An antibody Fv against a Pacificimonas sensor histidine kinase/response regulator

The starting design was an antibody Fv modelled against a sensor histidine kinase/response regulator from Pacificimonas. It sat with its third heavy-chain loop, CDR-H3, and its light-chain loops across helices, a strand and the proline-rich tail of the target. Nothing was measured in a laboratory: both the structures and the effect of each change were computed.

Target sequence: MRVLFIEDDDLNRRIVEDMLRVGGADMVGASDAGEGLRIFGEDRFDVVLVDLRMPAVDGFETMKRIRQWDDERRNVPLIVVTADTGERIDDECRAAGADAILLKPVAMRELFEVIADLVVSNPRPPAPPAA

Starting design: VH: EVQLVESGGGLVQPGGSLRLSCAASGFTFSDYNMHWVRQAPGKGLEWVAYIYANGGNIYYADSVKGRFTISADTSKNTAYLQMNSLRAEDTAVYYCARGPAGPTPHGNEFRYWGQGTLVTVSS VL: DIQMTQSPSSLSASVGDRVTITCRASQSIVIWLAWYQQKPGKAPKLLIYSANRLRSGVPSRFSGSRSGTDFTLTISSLQPEDFATYYCQQNKNFPLTFGQGTKVEIK

Folding the sequences together gives this model.
């Protein structure tokens, strides 16, 4: 299992990488949206984790660009990881294409349960490219 | 503002047909998972059908498979439920509801609902 | 198909009471559970999604929790506007399914 985590905080990337490694998943980290989208375009991932609050390009725009990819990668499971509990989360994450929202600090059990559900048990059905 | 308006309910005899409409405004209908949910008088909620128009994804409850057809007209921002071979147990208020954006089997909670349209199937 | 068993089917309570309503899923639904409130003649309103996340604009006296396949809606101090019927709904898999409802009535 290969995971891309787009998160600007180096400590948070390491914590989540360690959790994923314990569960046998392989993580690639990106420190901002530009790096994340470049890596996403160069490789294949089973799931993408996105932090909402990042400098320059926020997580909502990052997810929208992933959902507009020109091949089947636009259908990758997207999990938002955020400390934010405001009204923006209720509607905008789903509108941007998120499949799940996890609150920081992320519990290892919850992370793996949600990943397994989205990737293995009940994966996202394919969607055509946006018009 | 997001609005959903159902129409097309009425009285029909068993074996008859009706077509329900769900007119959406305040959002692009085809970007969202759209659902029909029904409630028989004095009873609980029952999910009926789902469409994600952009992906052509459709699913039905077993109780209506083969009799009901969900469809969309994206130019009118409207979903339809064609109900054929109607039975007395189909008598209910039919609600249109909006789920999340994009094609997903997870997290289809209904943040927006119409006011419902009554379908009565009686001889 | 995933069955949701909701209990109790009805309860009587006074303003100020702590009220709990439970739903049990017939198999694991992880976090994919929502709670709705419905008043007579009205469409349901979403209260809680993803088991424990409160929808914006819903009063903080409402909360949700999960223990395995058991889910609980709690109203910490019942208010006059809370007398309604409450439904849980699993949204892990199609077909989507609801509990049979819990009517909360004034004592």
């Amino acid at each position: 299992m290969r995971v891309l985590f787009i998160e600007d905080d180096d400590l948070n990337r390491r914590i989540v990488e360690d959790m994923l490694r314990v569960g046998g998943a392989d993580m690639v980290g990106a420190s901002d949206a530009g790096e994340g989208l470049r890596i996403f375009g160069e490789d294949r991932f089973d799931v993408v984790l996105v932090d909402l609050r990042m400098p320059a390009v926020d997580g909502f725009e990052t997810m929208k660009r992933i959902r507009q990819w020109d091949d089947e990668r636009r259908n990758v499971p997207l999990i938002v990881v955020t400390a934010d509990t405001g009204e923006r989360i209720d509607d905008e994450c789903r509108a941007a294409g998120a499949d799940a929202i996890l609150l920081k600090p992320v519990a290892m059990r919850e992370l793996f349960e949600v990943i397994a559900d989205l990737v293995v048990s009940n994966p996202r059905p394919p969607a055509p490219p946006a018009a | 503002e997001v609005q959903l308006v159902e129409s097309g309910g009425g009285l029909v005899q068993p074996g008859g047909s009706l077509r329900l409409s769900c007119a959406a405004s305040g959002f692009t209908f085809s970007d969202y998972n759209m659902h029909w949910v029904r409630q028989a008088p004095g009873k609980g909620l029952e999910w009926v059908a789902y469409i994600y128009a952009n992906g052509g994804n459709i699913y039905y409850a077993d109780s209506v498979k083969g009799r009901f057809t969900i469809s969309a007209d994206t130019s009118k921002n409207t979903a339809y439920l064609q109900m054929n071979s109607l039975r007395a147990e189909d008598t209910a208020v039919y609600y249109c509801a909006r789920g999340p954006a994009g094609p997903t089997p997870h997290g289809n909670e209904f943040r927006y609902w119409g006011q419902g349209t009554l379908v009565t199937v009686s001889s | 198909d995933i069955q949701m068993t909701q209990s109790p089917s009805s309860l009587s309570a006074s303003v100020g009471d702590r009220v709990t309503i439970t739903c049990r899923a017939s198999q694991s639904i992880v976090i994919w559970l929502a709670w709705y409130q419905q008043k007579p003649g009205k469409a349901p309103k979403l209260l809680i999604y993803s088991a424990n996340r409160l929808r914006s604009g819903v009063p903080s006296r409402f909360s949700g929790s999960r223990s395995g396949t058991d889910f609980t809606l709690t109203i910490s101090s019942l208010q006059p506007e809370d007398f309604a019927t409450y439904y849980c709904q699993q949204n892990k898999n199609f077909p989507l399914t609801f509990g049979q409802g819990t009517k909360v009535e004034i004592k």

Binder residues carry the prefix H: or L: for the heavy or light chain, and target residues carry none. Numbering is sequential along each chain.

In CDR-H3, H:P100, H:A101, H:P103 and H:P105 rested against R94, A95, R124 and N122, respectively, while H:H106 hydrogen-bonded to D117. Three basic side chains formed salt bridges with acidic helix residues: H:R111 with D91, L:R66 with E113 and L:K92 with D117. The light chain also covered nonpolar surface, with L:I31 on V114, L:W32 on A100 and L:R53 across I101 and L103.

The first variant combined L:S56->L with L:N93->F, and predicted affinity fell. The serine, in CDR-L2, had hydrogen-bonded to D90 through both side chain and backbone, whereas leucine kept only the contact with E87. In CDR-L3, phenylalanine gave up the asparagine's hydrogen bond to N122. Trading polar groups for hydrophobic ones that found no new partners may have been the cost. The starting design remained the template, the best design so far and the basis for the next variant.

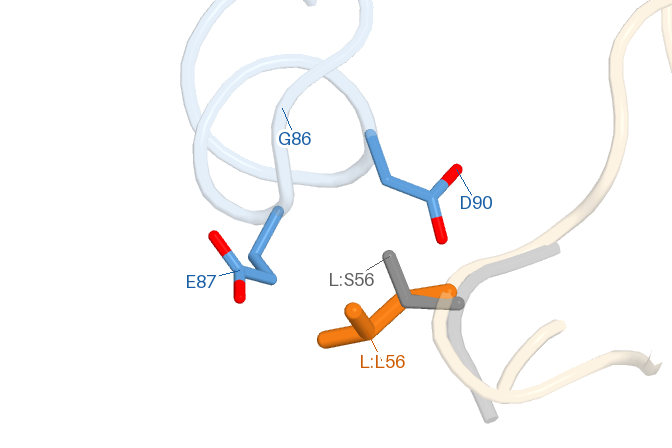
L:S56->L beside E87 and D90, with the old side chain in gray, the new one in orange and target residues in blue. The close-ups each come from a single predicted structure, whose polar contacts are dashed; the description keeps to bonds found in a majority of the models.

With H:A101->I and H:G102->S, the modelled interaction became weaker. Isoleucine reached R94 as well as A95, and serine, like the glycine before it, only grazed the target. Although H:R111 and L:R55 gained salt bridges to E87, H:P105 left N122 and L:S56 lost its bonds to D90. The added bulk in CDR-H3 may have altered how the whole Fv was seated.

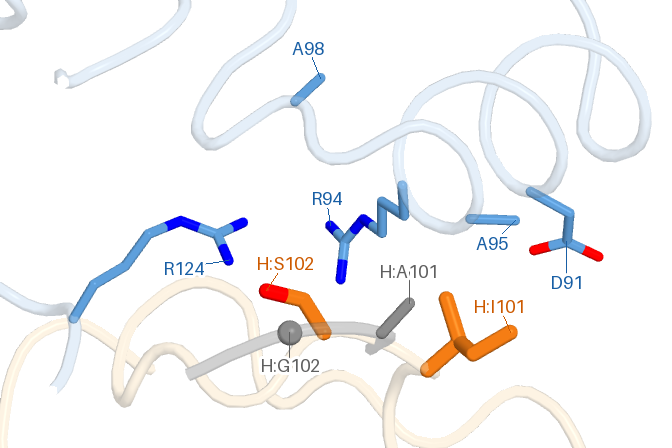
H:A101->I and H:G102->S near R94, A95 and R124.

The substitutions H:P100->R and H:P103->G were strongly disfavored by the calculation. The prolines had lain against R94 and R124, but the variant could not be placed reliably on the target. Arginine near R94 could have been repelled, and glycine could have loosened the loop, though the two effects were not separated.

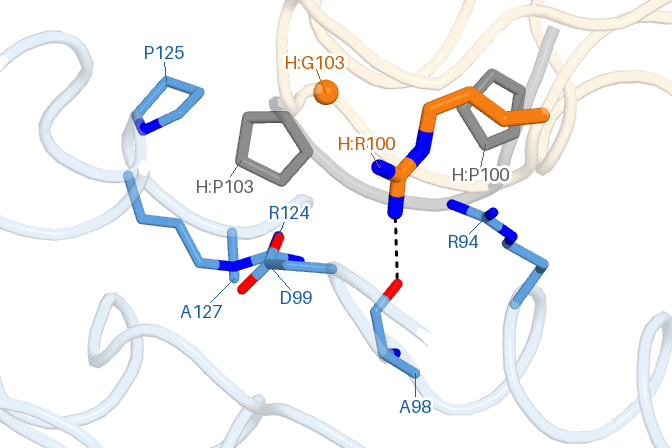
H:P100->R and H:P103->G with R94, D99 and R124.

When H:A101->W was paired with H:G102->R, computed binding went down. In place of alanine's contact with A95, tryptophan met R67, G97 and the tail from P126 to P128. Arginine formed a salt bridge with D99 but also approached the like charge of R67. The Fv shifted, losing contacts from H:P100, H:P105 and H:H106, so the new interactions apparently did not repay the displacement.

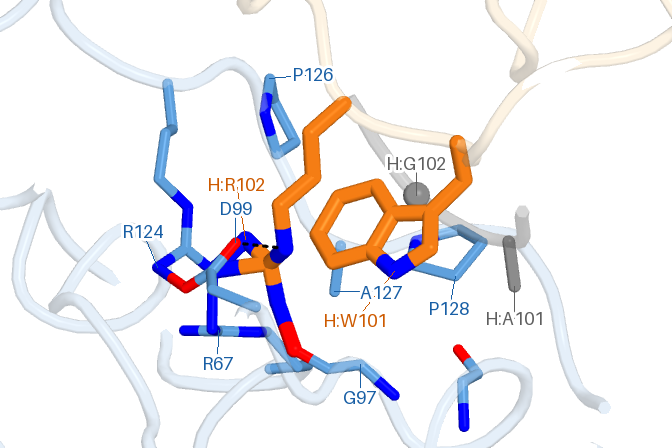
H:A101->W and H:G102->R among R67, G97, D99 and P126 to P128.

A variant bearing H:T104->N and L:R55->S was expected to be a weaker binder. The original residues had only brushed D99 and D90, respectively, and the prediction gave no dependable arrangement for the new complex. The contacts did not explain this result.

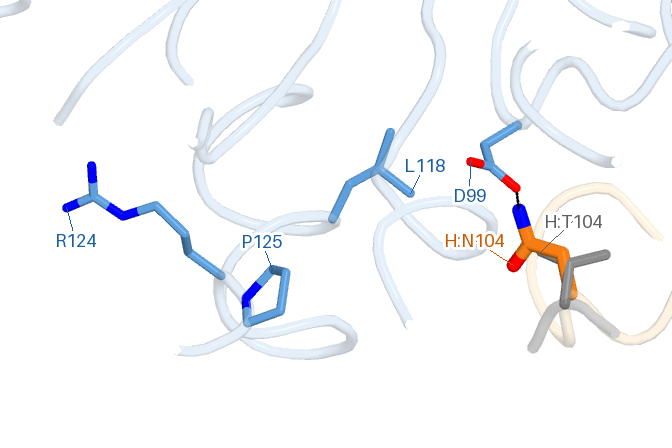
H:T104->N near D99, L118 and R124.

Introducing H:R111->K and L:R53->W left predicted affinity about the same. Lysine preserved the positive charge and the bridge to D91, adding bridges to E87 and D90. Tryptophan covered I101 and L103 as arginine had, and extended to T85. Losses elsewhere, including the hydrogen bond from L:Y49 to D90, may have offset these gains. Neither substitution was kept.

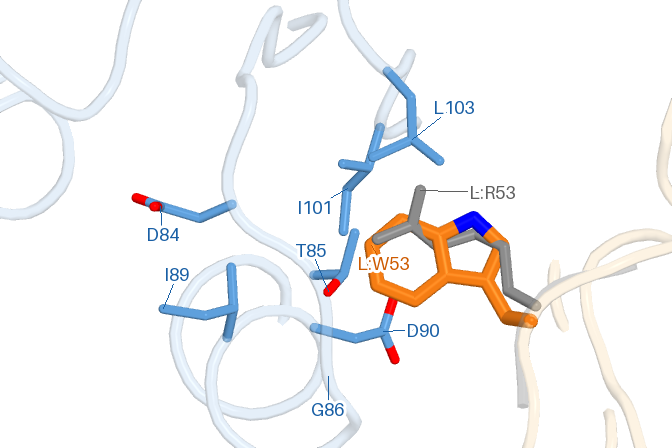
L:R53->W beside T85, I101 and L103.

The pair H:Y52->S and H:H106->G weakened the modelled interaction. The tyrosine, in CDR-H2, had made no lasting contact, whereas the histidine had lain against D117, L118 and N122. Removing the histidine side chain was the more obvious liability, but the variant's placement was uncertain, and an indirect role for the tyrosine remained possible.

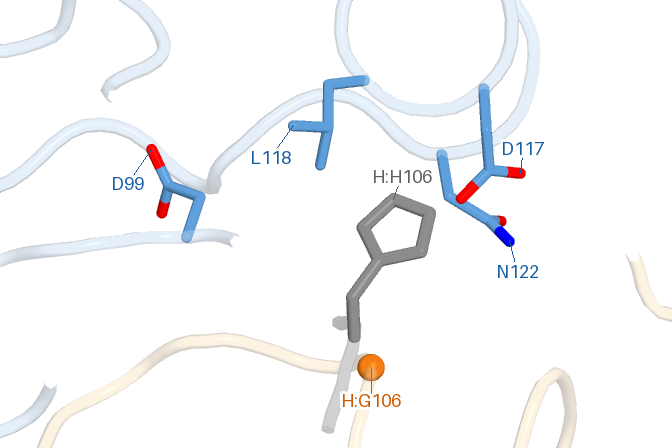
H:H106->G with D117, L118 and N122.

After H:G107->Q and L:N93->Q, computed binding was essentially unchanged. Glycine had skimmed R94, and the heavy-chain glutamine added only glancing contacts with D99, A100 and L118. The light-chain glutamine lost the hydrogen bond to N122, and L:S56 lost its bonds to D90, while H:R111 and L:R55 gained bridges to E87. Those hydrogen bonds therefore seemed replaceable when other interactions compensated. The template stayed as it was.

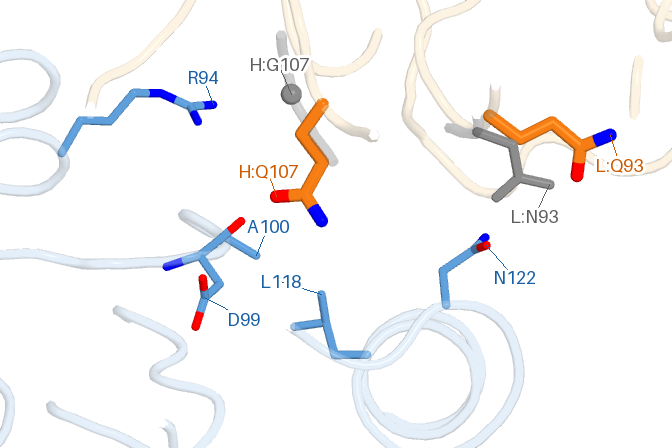
H:G107->Q and L:N93->Q with R94, D99, A100, L118 and N122.

Two tryptophans were introduced by H:A101->W and H:P103->W, and predicted affinity fell sharply. Compact residues had fitted against A95 and R124, and no trustworthy bound structure emerged with their replacements. Crowding was a plausible cause, consistent with the other variants that enlarged H:A101, although each had carried a second substitution.

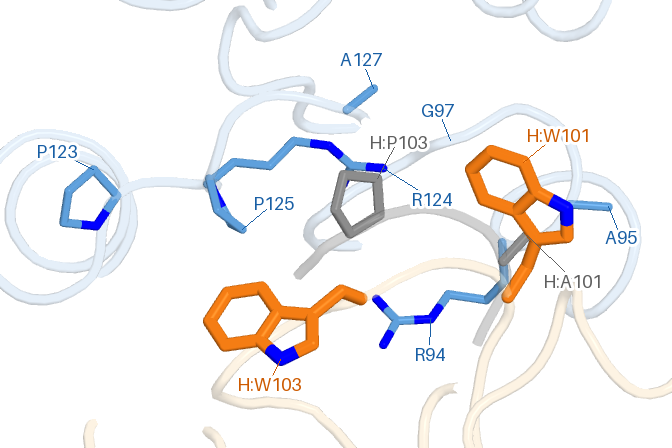
H:A101->W and H:P103->W near R94, A95, R124 and P125.

The combination of H:G102->Y and L:N93->W was disfavored by the calculation. It put aromatic rings in place of a glycine at the edge of R124 and an asparagine bonded to N122. The binding geometry was unresolved, so it could only be inferred that one or both sites accommodated such bulk poorly.

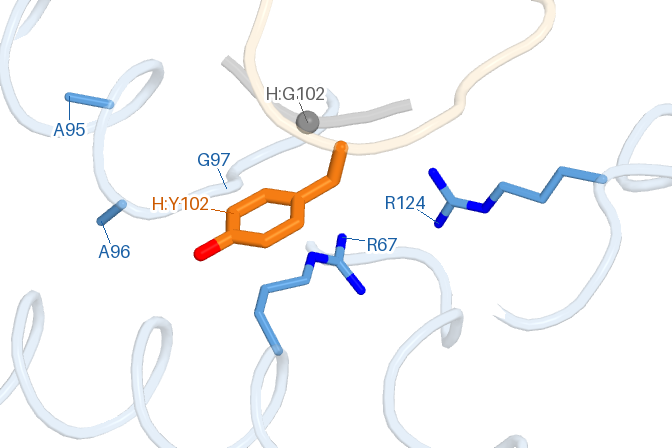
H:G102->Y near R67, A95, G97 and R124.

With H:R111->Y and L:N93->P, the Fv was expected to bind more weakly. Arginine had engaged D90 and D91, but tyrosine scarcely reached D91, and proline made no bond to N122. H:P105 and H:H106 also lost packing. Since lysine had been tolerated at H:R111, this acidic patch probably preferred a positive charge, though the proline may have shared the blame. The starting design was still the template.

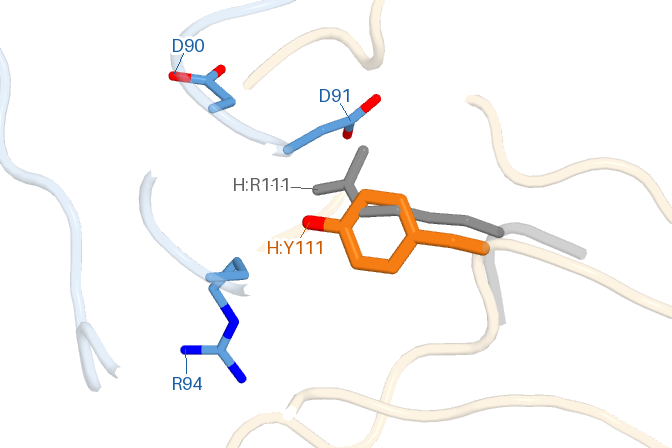
H:R111->Y beside D90, D91 and R94.

The next variant carried H:G55->E and H:T104->M, and the modelled interaction became stronger. Glutamate brought a previously unengaged CDR-H2 position against P128. Methionine settled on D99, which threonine had hardly reached, suggesting that a long, flexible side chain suited this site better than threonine or asparagine. L:R55 gained a bridge to E87, while H:H106 lost contacts with D117 and N122. Neither substitution could be credited alone, and both entered the template.

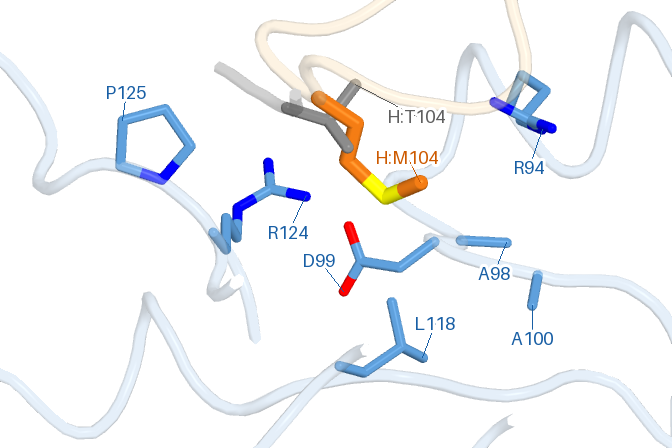
H:T104->M among D99, L118 and R124.

On this new template, H:N57->R and L:K92->R raised predicted affinity. The CDR-H2 asparagine had had no steady partner, whereas arginine lay along P125 and P128 and hydrogen-bonded to the backbone of P126. A proline-rich stretch offers nonpolar rings and free carbonyls, a reasonable match for a long hydrogen-bond donor. In CDR-L3, arginine retained the lysine's bridge to D117 and its backbone bond to N122, and added packing against N122. H:H106 also recovered contacts with both residues. This variant became the template.

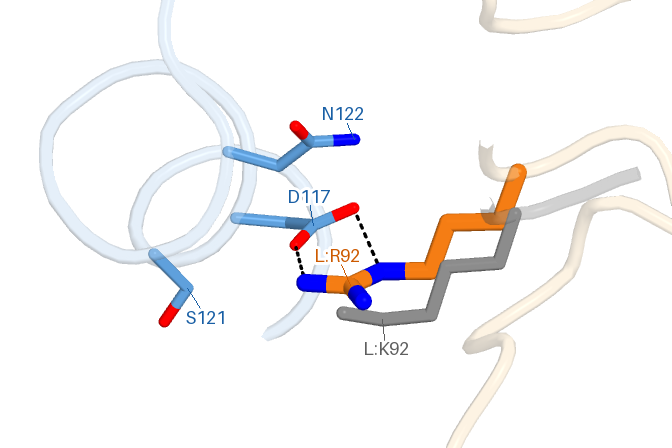
L:K92->R beside D117, S121 and N122.

When H:P100->S and L:I31->R were added, computed binding went up. In CDR-L1, isoleucine had touched E110 and V114; arginine gave up V114 but formed a salt bridge with E110. Serine made less contact with R94 than proline had, while H:A101 moved against R94 and H:H106 exchanged its bonds to D117 and N122 for one to the backbone of D99. The new charge pair was a plausible source of the gain, as was the resettled loop. Both substitutions were kept.

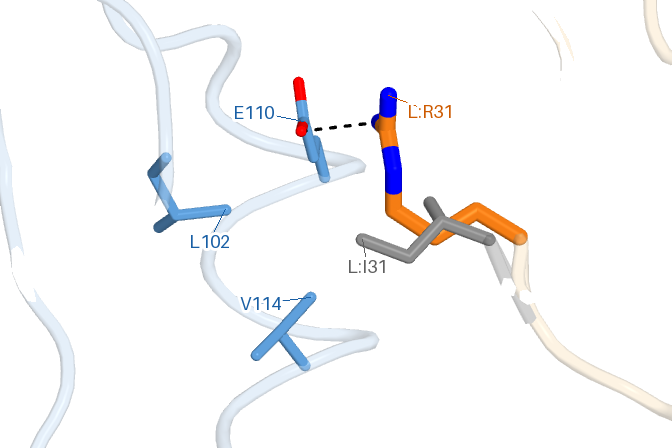
L:I31->R with L102, E110 and V114.

The best design overall thus carried H:G55->E, H:N57->R, H:P100->S, H:T104->M, L:I31->R and L:K92->R. Its interface was modelled with confidence, and it was predicted to be a far stronger binder than the starting design.

Final design: VH: EVQLVESGGGLVQPGGSLRLSCAASGFTFSDYNMHWVRQAPGKGLEWVAYIYANEGRIYYADSVKGRFTISADTSKNTAYLQMNSLRAEDTAVYYCARGSAGPMPHGNEFRYWGQGTLVTVSS VL: DIQMTQSPSSLSASVGDRVTITCRASQSIVRWLAWYQQKPGKAPKLLIYSANRLRSGVPSRFSGSRSGTDFTLTISSLQPEDFATYYCQQNRNFPLTFGQGTKVEIK

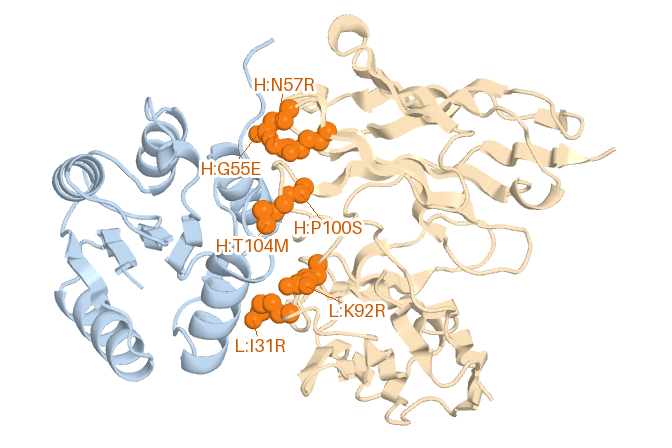
The whole final complex, with the target in pale blue, the binder in pale orange and the side chains that differ from the start as orange spheres.

Against this target, the predictions favored positive side chains facing the acidic helices. In the final model, H:R98, H:R111 and L:R55 served the patch formed by E87, D90 and D91, while L:R31 and L:R53 met E110, L:R66 met E113 and L:R92 met D117. The aromatic residues H:Y112, L:Y49 and L:W32 added hydrogen bonds to E87, D90 and D117. The predictions also favored long side chains reaching toward the tail, with H:M104 against D99, P123 and R124, and H:E55 and H:R57 along the prolines beyond.

The middle of CDR-H3 fared best in the calculations when compact, with H:A101, H:G102 and H:P103 intact and H:H106 retained, whereas H:P100 could give way to serine. The predictions argued against bulk in that compact stretch, arginine in place of H:P100 beside R94, loss of the charge at H:R111, and hydrophobic replacements for L:S56 or L:N93. Because every substitution came with a partner, these preferences remained inferences from paired changes.